Researcher: The target is a lysozyme inhibitor LprI-like N-terminal domain-containing protein from Pseudomonadota: MIRTYLAAAFLALLPVPGLAQSCDGYTQLEMSFCAKDRWAVADDELNRLWRMVKPLADGQGHGAQLLQEQRDWLRRRDATCEPELSGGGSAAPMTYWFCMEEMTAARNTALRARLP

The starting nanobody, numbered sequentially along the chain: DVQLVESGGGLVQPGGSLRLSCAASESPISTYVLAWYRQGPGEQRELVAVINADGIAAYADSVKGRFTISRDNAKNMVYLLMSNLRPEDTAVYYCNRLAADPWGQGTQVTVSS

Co-folded model of the target and the binder:
């Protein structure tokens, strides 16, 4: 027996224009994806910078120190931002991912400063 | 450290509008996530609106569609435009960075006939 509502569910997953422009016009799930995408841009840059900075630090004899700094930074990021999820309210996922984005962008600035 | 000072509160009738201002000094705000919070009598402080460095905003459900947060990095200012105000919007409003201490003195908004 065919469940007609399954076909409707697939149609509801079509991309919605404007997700990249604002995080305030959608369901909570869509808001979470929108906010997470903002952080993901900063995270992609972090990974790109890490691939350049870590080998330089290894060659200079400071790679283990840099790795420990990165681990410490990850712990600080999580400790700073995770409480935003426990605050409740419809904006909590947005404040969490905006916190994550801010901290990641600041770390990118610090990593960029290590490049020649 | 950035210093944030709220202003623009007042008494307004239901359905009215106000614009709150948050003046930043000592440091630029251009890289910060900034937010407006409010605290009504006997209530816990709650997030109202948040804006990231690129100007992307989010709102609590209770104010969505009525309030607009904005920033002007060149003037080091954050704003909250409040429209269609209701008595339950009565509170002291605060501007701050996410997860930051200390809090400013806030600005009182009173919605009453």
């Amino acid at each position: 027996m065919i469940r007609t509502y399954l076909a409707a569910a697939f149609l509801a997953l079509l991309p919605v224009p404007g997700l990249a422009q604002s995080c305030d016009g959608y369901t909570q799930l869509e808001m979470s994806f929108c906010a997470k995408d903002r952080w993901a841009v900063a995270d992609d840059e972090l990974n790109r910078l890490w691939r350049m900075v870590k080998p330089l630090a290894d060659g200079q004899g400071h790679g283990a120190q840099l790795l420990q700094e990165q681990r410490d930074w990850l712990r600080r990021r999580d400790a700073t931002c995770e409480p935003e999820l426990s605050g409740g309210g419809s904006a909590a996922p947005m404040t969490y991912w905006f916190c994550m984005e801010e901290m990641t962008a600041a770390r990118n600035t610090a990593l960029r400063a290590r490049l020649p | 450290d950035v210093q944030l000072v709220e202003s623009g509160g007042g008494l307004v009738q239901p359905g009215g509008s106000l614009r709150l201002s948050c003046a930043a000094s000592e440091s630029p705000i251009s890289t910060y996530v900034l937010a407006w919070y409010r605290q009504g009598p006997g209530e816990q402080r709650e997030l109202v609106a948040v804006i990231n460095a690129d100007g992307i905003a989010a709102y609590a459900d209770s104010v969505k569609g009525r309030f607009t947060i904005s920033r002007d990095n060149a003037k080091n200012m954050v704003y909250l435009l409040m429209s269609n105000l209701r008595p339950e919007d009565t509170a002291v409003y605060y501007c701050n960075r996410l997860a930051a201490d200390p809090w400013g003195q806030g600005t009182q908004v009173t919605v009453s006939s």

Modeller: All the structures and binding effects here are computed predictions, not measurements.

Researcher: The first variant has isoleucine in place of Pro28, threonine for Val33 and threonine for Ala57. Pro28 has no steady contact, Val33 in CDR1 packs against target Phe98 and Glu102, and Ala57 grazes target Cys23 and Asp24. Is affinity intact?

Modeller: No, predicted affinity drops sharply, and no reliable pose emerges. Threonine's hydroxyl may suit Phe98 poorly, but any of the three replacements could be responsible.

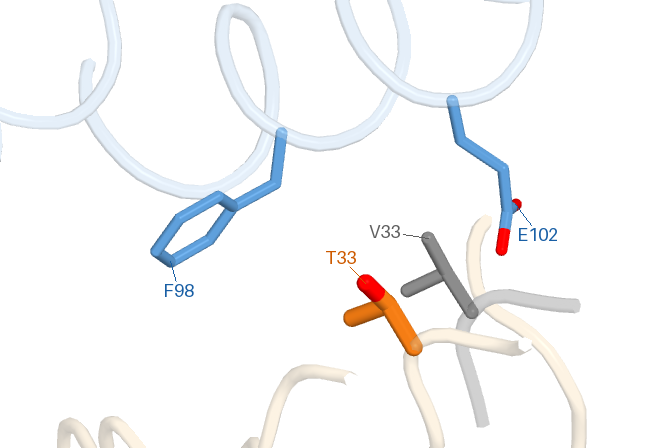
Threonine in place of Val33 near target Phe98 and Glu102, with the old side chain gray, the new one orange and target residues blue. Throughout, dashed lines are the polar contacts of just the one model drawn; the discussion ignores those that don't recur across predictions.

Researcher: Arg97 in CDR3 forms a salt bridge with target Glu102. Weaker or stronger with tyrosine in its place?

Modeller: Much weaker, by prediction, with no dependable pose. Neutral tyrosine cannot supply the positive charge, which probably matters beside this glutamate.

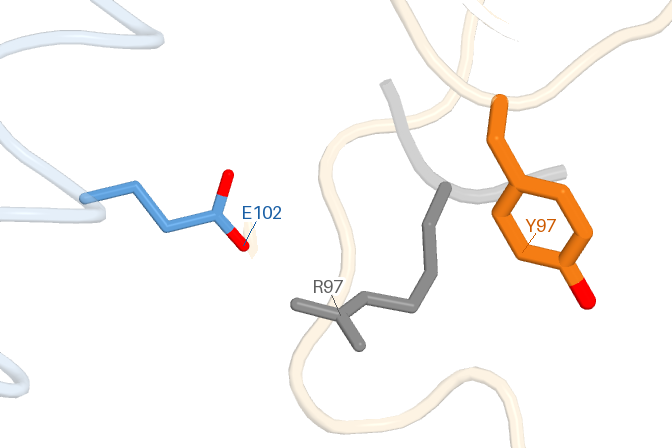
Tyrosine in place of Arg97, with target Glu102.

Researcher: Ile56 in CDR2 rests against target Cys23 and Phe98, while Ala99 in CDR3 brushes target Thr80 and Glu84. Which binds more tightly, the incumbent or a variant with tyrosine at 56 and glutamate at 99?

Modeller: The incumbent is predicted to, by far. The variant's placement is uncertain; tyrosine may be too large, or the new glutamate may repel target Glu84.

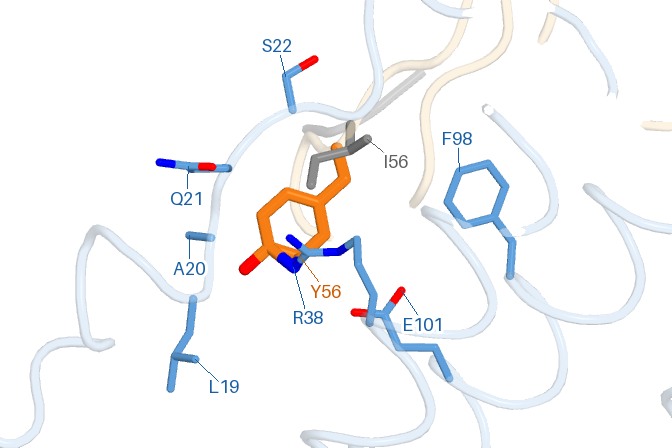
Tyrosine in place of Ile56, near target Arg38, Phe98 and Glu101.

Researcher: Take serine in place of Ile56, and tryptophan in place of Tyr59, which lies against target Asp24. Is affinity expected to increase?

Modeller: No; a large decrease is expected, without a trustworthy pose. Serine would give up hydrophobic packing on target Phe98, though the tryptophan may also interfere.

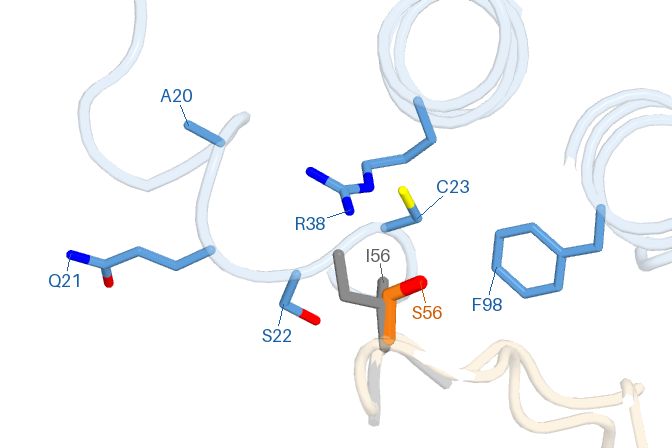
Serine in place of Ile56, overlaid on the earlier pose near target Cys23 and Phe98.

Researcher: Is the binder improved by leucine in place of Ile56, plus aspartate in place of CDR1's Tyr32, which only skims target Glu102?

Modeller: It appears so in the prediction, and this becomes the incumbent. Leu56 keeps the same partners, while Asp32 puts a like charge near Glu102. Binder Asp54 gains packing on target Arg38, Ala58 on target Ala91, and Tyr59's backbone hydrogen-bonds to target Gln28. Binder Leu47 loses its packing, and Asn52 and Asp61 lose hydrogen bonds. Leucine's different branching may reseat CDR2, but neither replacement is isolated.

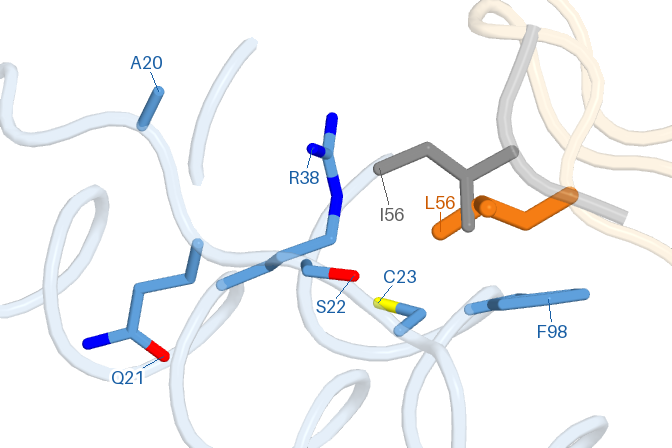
Leucine in place of Ile56, near target Cys23, Arg38 and Phe98.

Researcher: Now Leu56 reverts to isoleucine, valine replaces Ile51, which lightly touches target Phe98, and phenylalanine replaces Tyr59. Does affinity hold?

Modeller: No, modelled affinity drops. Ile56 retains the packing and Phe59 the backbone bond, but Val51 has no steady contact, and binder Asp54 stops packing on target Arg38 and moves off target Glu101. These shifts do not single out a cause.

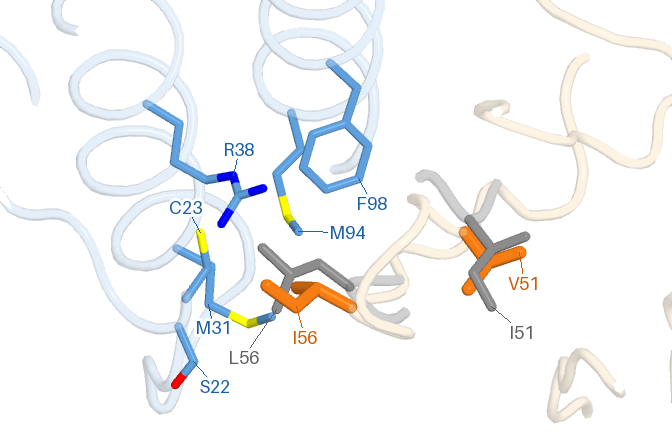
Isoleucine in place of Leu56 and valine in place of Ile51, near target Cys23, Met94 and Phe98.

Researcher: Weaker or stronger with arginine in place of Ala99, which hardly reaches target Thr80 and Glu84?

Modeller: Neither, as predicted, so the incumbent stays. Arg99 packs against Thr80 and forms a salt bridge with target Glu102, and binder Leu98 gains contact with Glu84. Why these bring no benefit is unclear.

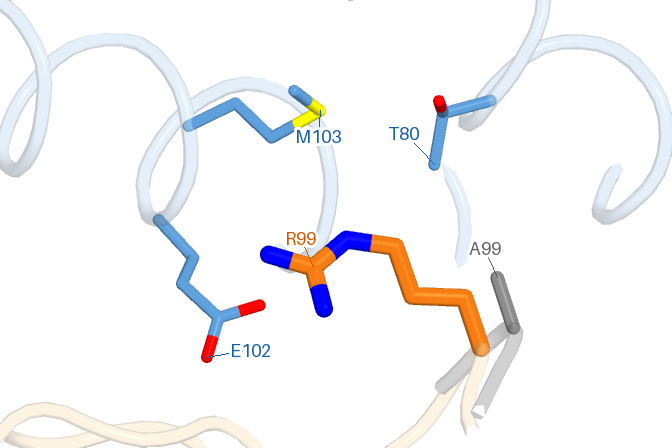
Arginine in place of Ala99, near target Thr80 and Glu102.

Researcher: Combine that arginine with alanine in place of Asp54 and glutamate in place of binder Asp101, which has no steady contact. Asp54 forms a salt bridge with target Arg38 but sits near target Glu101. Which binds more tightly, variant or incumbent?

Modeller: The variant is predicted to, and all three replacements carry forward. Arg99 now pairs with target Glu84, packs on it and Pro83, and hydrogen-bonds to Thr80's backbone. Ala54 only grazes Arg38, binder Asn52 regains its hydrogen bond to target Glu101, and the binder's new glutamate makes no lasting contact. Relieving repulsion at 54 may outweigh the lost salt bridge, though the credit cannot be divided.

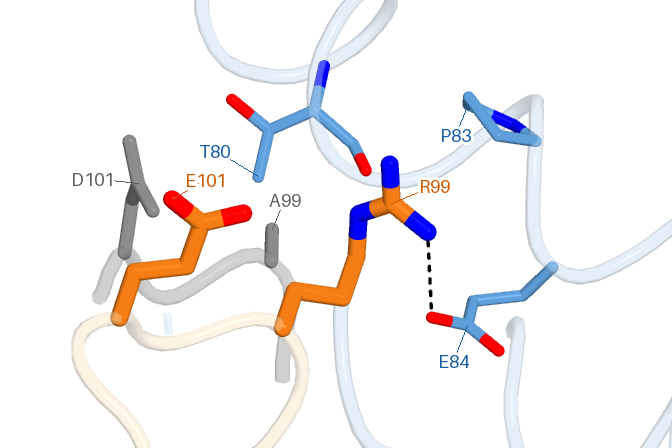
Arginine in place of Ala99 and glutamate in place of binder Asp101, with target Thr80, Pro83 and Glu84.

Researcher: Serine replaces Thr31, at the fringe of target Glu102; valine replaces Leu56, on target Cys23 and Phe98; and threonine replaces Tyr59, whose backbone bonds to target Gln28. Is an increase expected?

Modeller: No; a steep decrease is expected, and the pose is unresolved. All three side chains shrink, and valine may be too short to pack well.

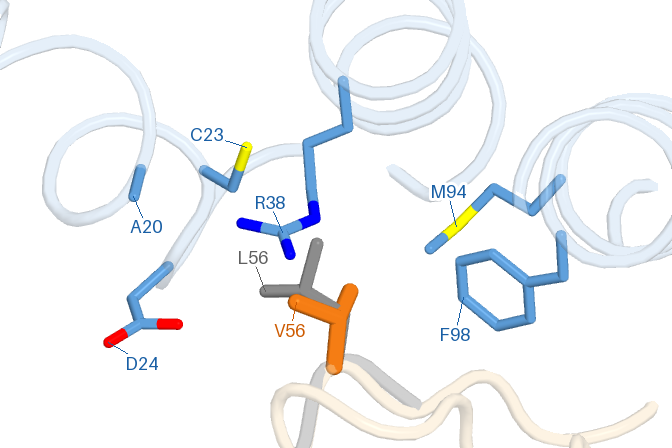
Valine in place of Leu56, overlaid on the earlier pose near target Cys23 and Phe98.

Researcher: Is the binder improved by alanine for Ile51 and arginine for Leu56, both by target Phe98, with threonine for Arg99, the partner of target Glu84?

Modeller: It appears not; predicted binding worsens greatly, with no credible pose. Arg56 might be repelled by target Arg38, and threonine cannot form the salt bridge.

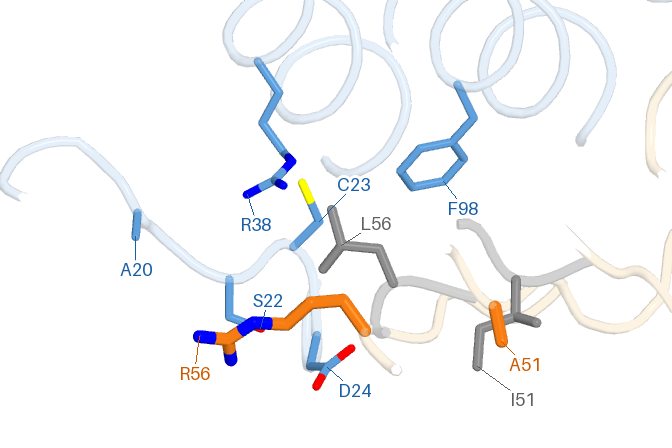
Arginine in place of Leu56 and alanine in place of Ile51, near target Cys23, Arg38 and Phe98.

Researcher: Does affinity survive aspartate in place of Leu56 and histidine in place of Arg99, at those same contacts?

Modeller: No, computed affinity falls steeply, and the arrangement is uncertain. Aspartate likely pays to shed water beside target Phe98, while the shorter, mostly neutral histidine is a poor substitute for arginine.

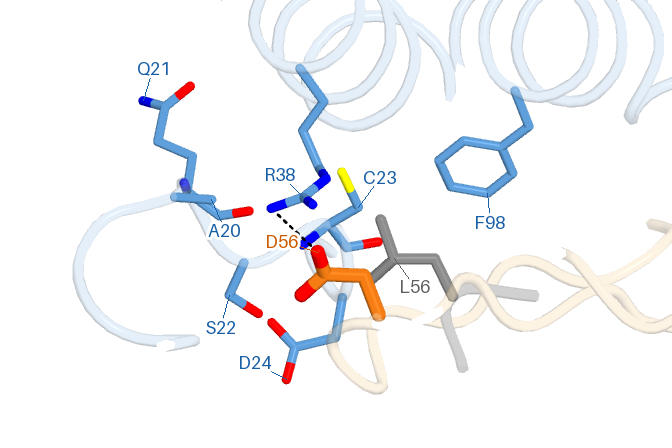
Aspartate in place of Leu56, near target Cys23, Arg38 and Phe98.

Researcher: In CDR2, Val50 packs against target Thr95 and Phe98, and Asn52 against Phe98 while bonding to target Glu101. Weaker or stronger with alanine at 50, serine at 52 and serine in place of Tyr59?

Modeller: Far weaker in the prediction, with no settled pose. Trimming all three plausibly removes too much packing surface.

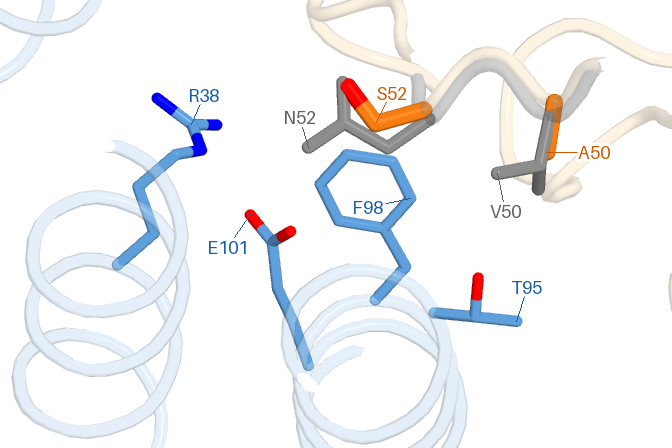
Serine in place of Asn52 and alanine in place of Val50, overlaid on the earlier pose near target Thr95, Phe98 and Glu101.

Researcher: Ala54 grazes target Arg38, Ala57 grazes target Met31, Met94 and Phe98, and Ala58 packs on target Ala91 and Met94. With tryptophan, arginine and tryptophan respectively, does the variant or the incumbent bind more tightly?

Modeller: The incumbent, by a wide predicted margin. The variant cannot be placed reliably, perhaps because this stretch lies too close to the target for such bulk.

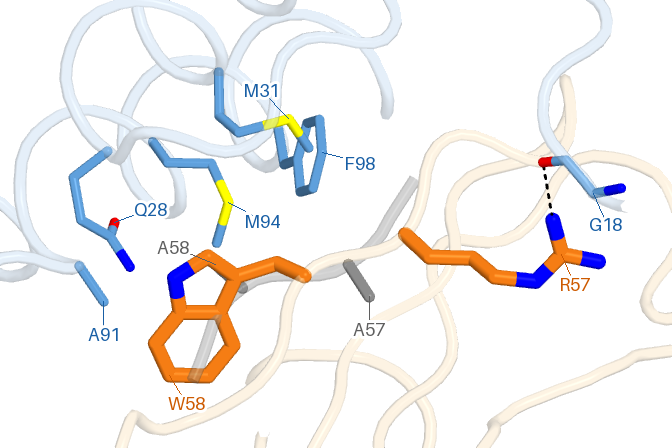
Tryptophan in place of Ala58 and arginine in place of Ala57, near target Met31, Ala91 and Met94.

Researcher: Is tyrosine alone in place of Asn52, between target Phe98 and Glu101, expected to increase affinity?

Modeller: No; a large decrease is expected, with the pose in doubt. The ring probably cannot fit where the compact amide both packs and hydrogen-bonds.

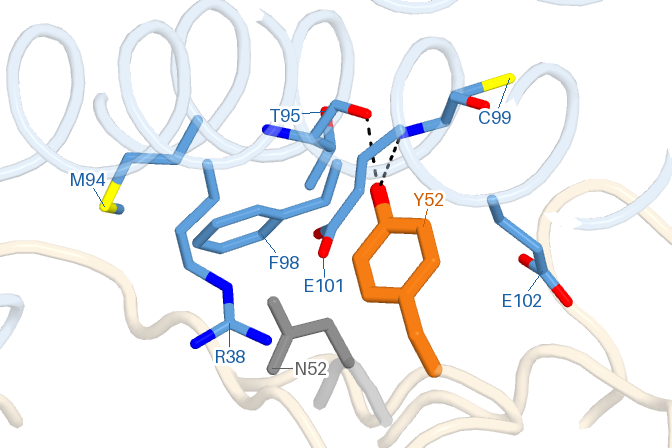
Tyrosine in place of Asn52, near target Phe98, Glu101 and Glu102.

Researcher: Is the binder improved by threonine for Ile51, beside target Phe98, histidine for Ala58, on target Ala91 and Met94, and glutamate for Tyr59, by target Gln28?

Modeller: It appears not; modelled binding is much worse and yields no convincing pose. Histidine may crowd the target, or Ile51 and Tyr59 may support the loop's shape.

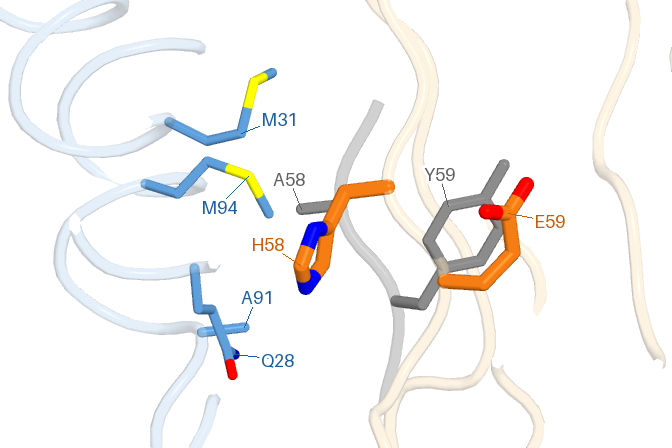
Histidine in place of Ala58 and glutamate in place of Tyr59, near target Gln28, Ala91 and Met94.

Researcher: Glycine replaces Ala54 and threonine replaces Ala57, both light contacts, while glutamine replaces Arg99 at target Glu84. Is affinity intact?

Modeller: No, predicted affinity drops heavily, leaving no reliable pose. Glutamine lacks the charge for the salt bridge, and the other two may disturb CDR2.

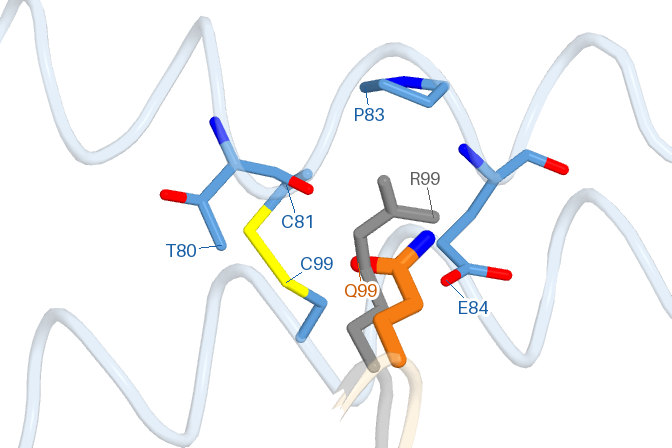
Glutamine in place of Arg99, overlaid on the earlier pose near target Thr80, Pro83 and Glu84.

Researcher: Asp32 sits near the like-charged target Glu102. Weaker or stronger with tyrosine back in its place?

Modeller: Stronger, by prediction, making this the incumbent. Tyr32 only skims Glu102, but binder Arg97 gains a salt bridge to it. Removing the competing negative charge probably helps, which suggests that Leu56 drove the earlier gain when it arrived with Asp32.

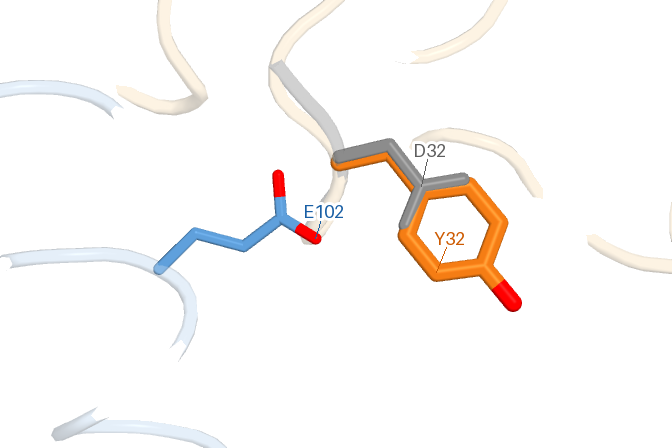
Tyrosine in place of Asp32, with target Glu102.

Researcher: Compare histidine in place of Leu56, on target Cys23 and Phe98, with the incumbent. Which binds more tightly?

Modeller: Neither; they look equivalent in the prediction, so leucine stays. His56 keeps both partners and adds target Arg38, while binder Arg99 loses its hold on target Thr80. The changes may offset each other, and a small polar ring seems tolerable here.

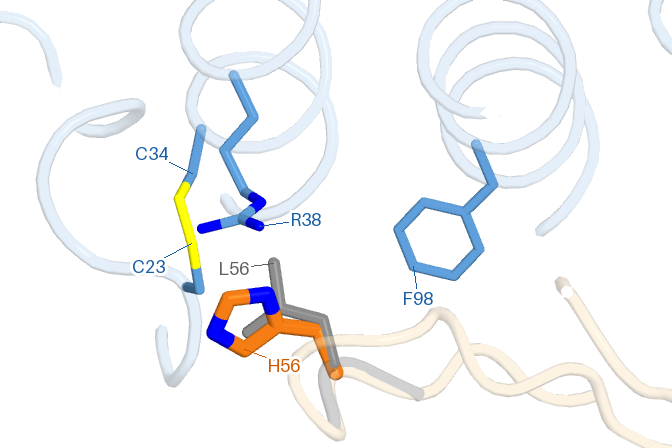
Histidine in place of Leu56, near target Cys23, Arg38 and Phe98.

Researcher: Tyrosine replaces Ala54, near target Arg38; leucine replaces Ala57, grazing target Gln28, Met94 and Phe98; and methionine replaces Ala58, on target Ala91 and Met94. Is an increase expected?

Modeller: No; a large decrease is expected, with no dependable pose. Crowding is again plausible, though no position is isolated.

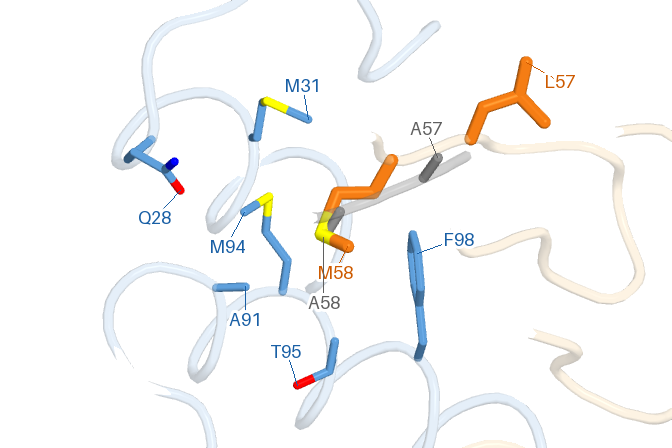
Methionine in place of Ala58 and leucine in place of Ala57, near target Ala91, Met94 and Phe98.

Researcher: Which design is best overall, and what does this target want?

Modeller: The best has Ala54, Leu56, Arg99 and Glu101, with Tyr32 restored. It is predicted to bind far better than the start, with a confidently modelled interface: DVQLVESGGGLVQPGGSLRLSCAASESPISTYVLAWYRQGPGEQRELVAVINAAGLAAYADSVKGRFTISRDNAKNMVYLLMSNLRPEDTAVYYCNRLRAEPWGQGTQVTVSS

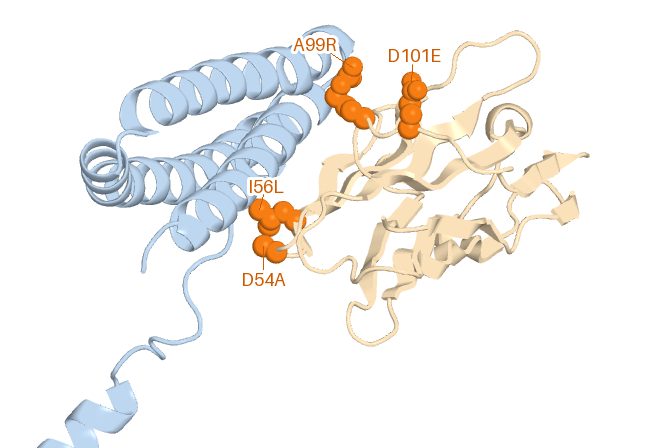
The final complex, with the target pale blue, the binder pale orange and side chains that differ from the start as orange spheres.

Modeller: The predictions favor compact hydrophobic packing around the target's helical Phe98, supplied by binder Val33, Val50 and Leu56, with histidine an equal alternative at 56. Binder Asn52 adds a hydrogen bond to target Glu101, Ala58 fits against target Ala91 and Met94, and Leu98 covers target Thr95 and Cys99. At the edge, Tyr59's backbone and framework Asp61 bond to target Gln28 and Ser90, respectively.

They also favor positive charge facing the target's glutamates: binder Arg97 for Glu102 and Arg99 for Glu84, although Arg99 alone brings no gain. They disfavor tyrosine at binder positions 52 or 97 and aspartate at 32. Less certainly, since those replacements come in groups, they argue against acid at 54, bulk at 54, 57 and 58, and small or charged side chains at 56.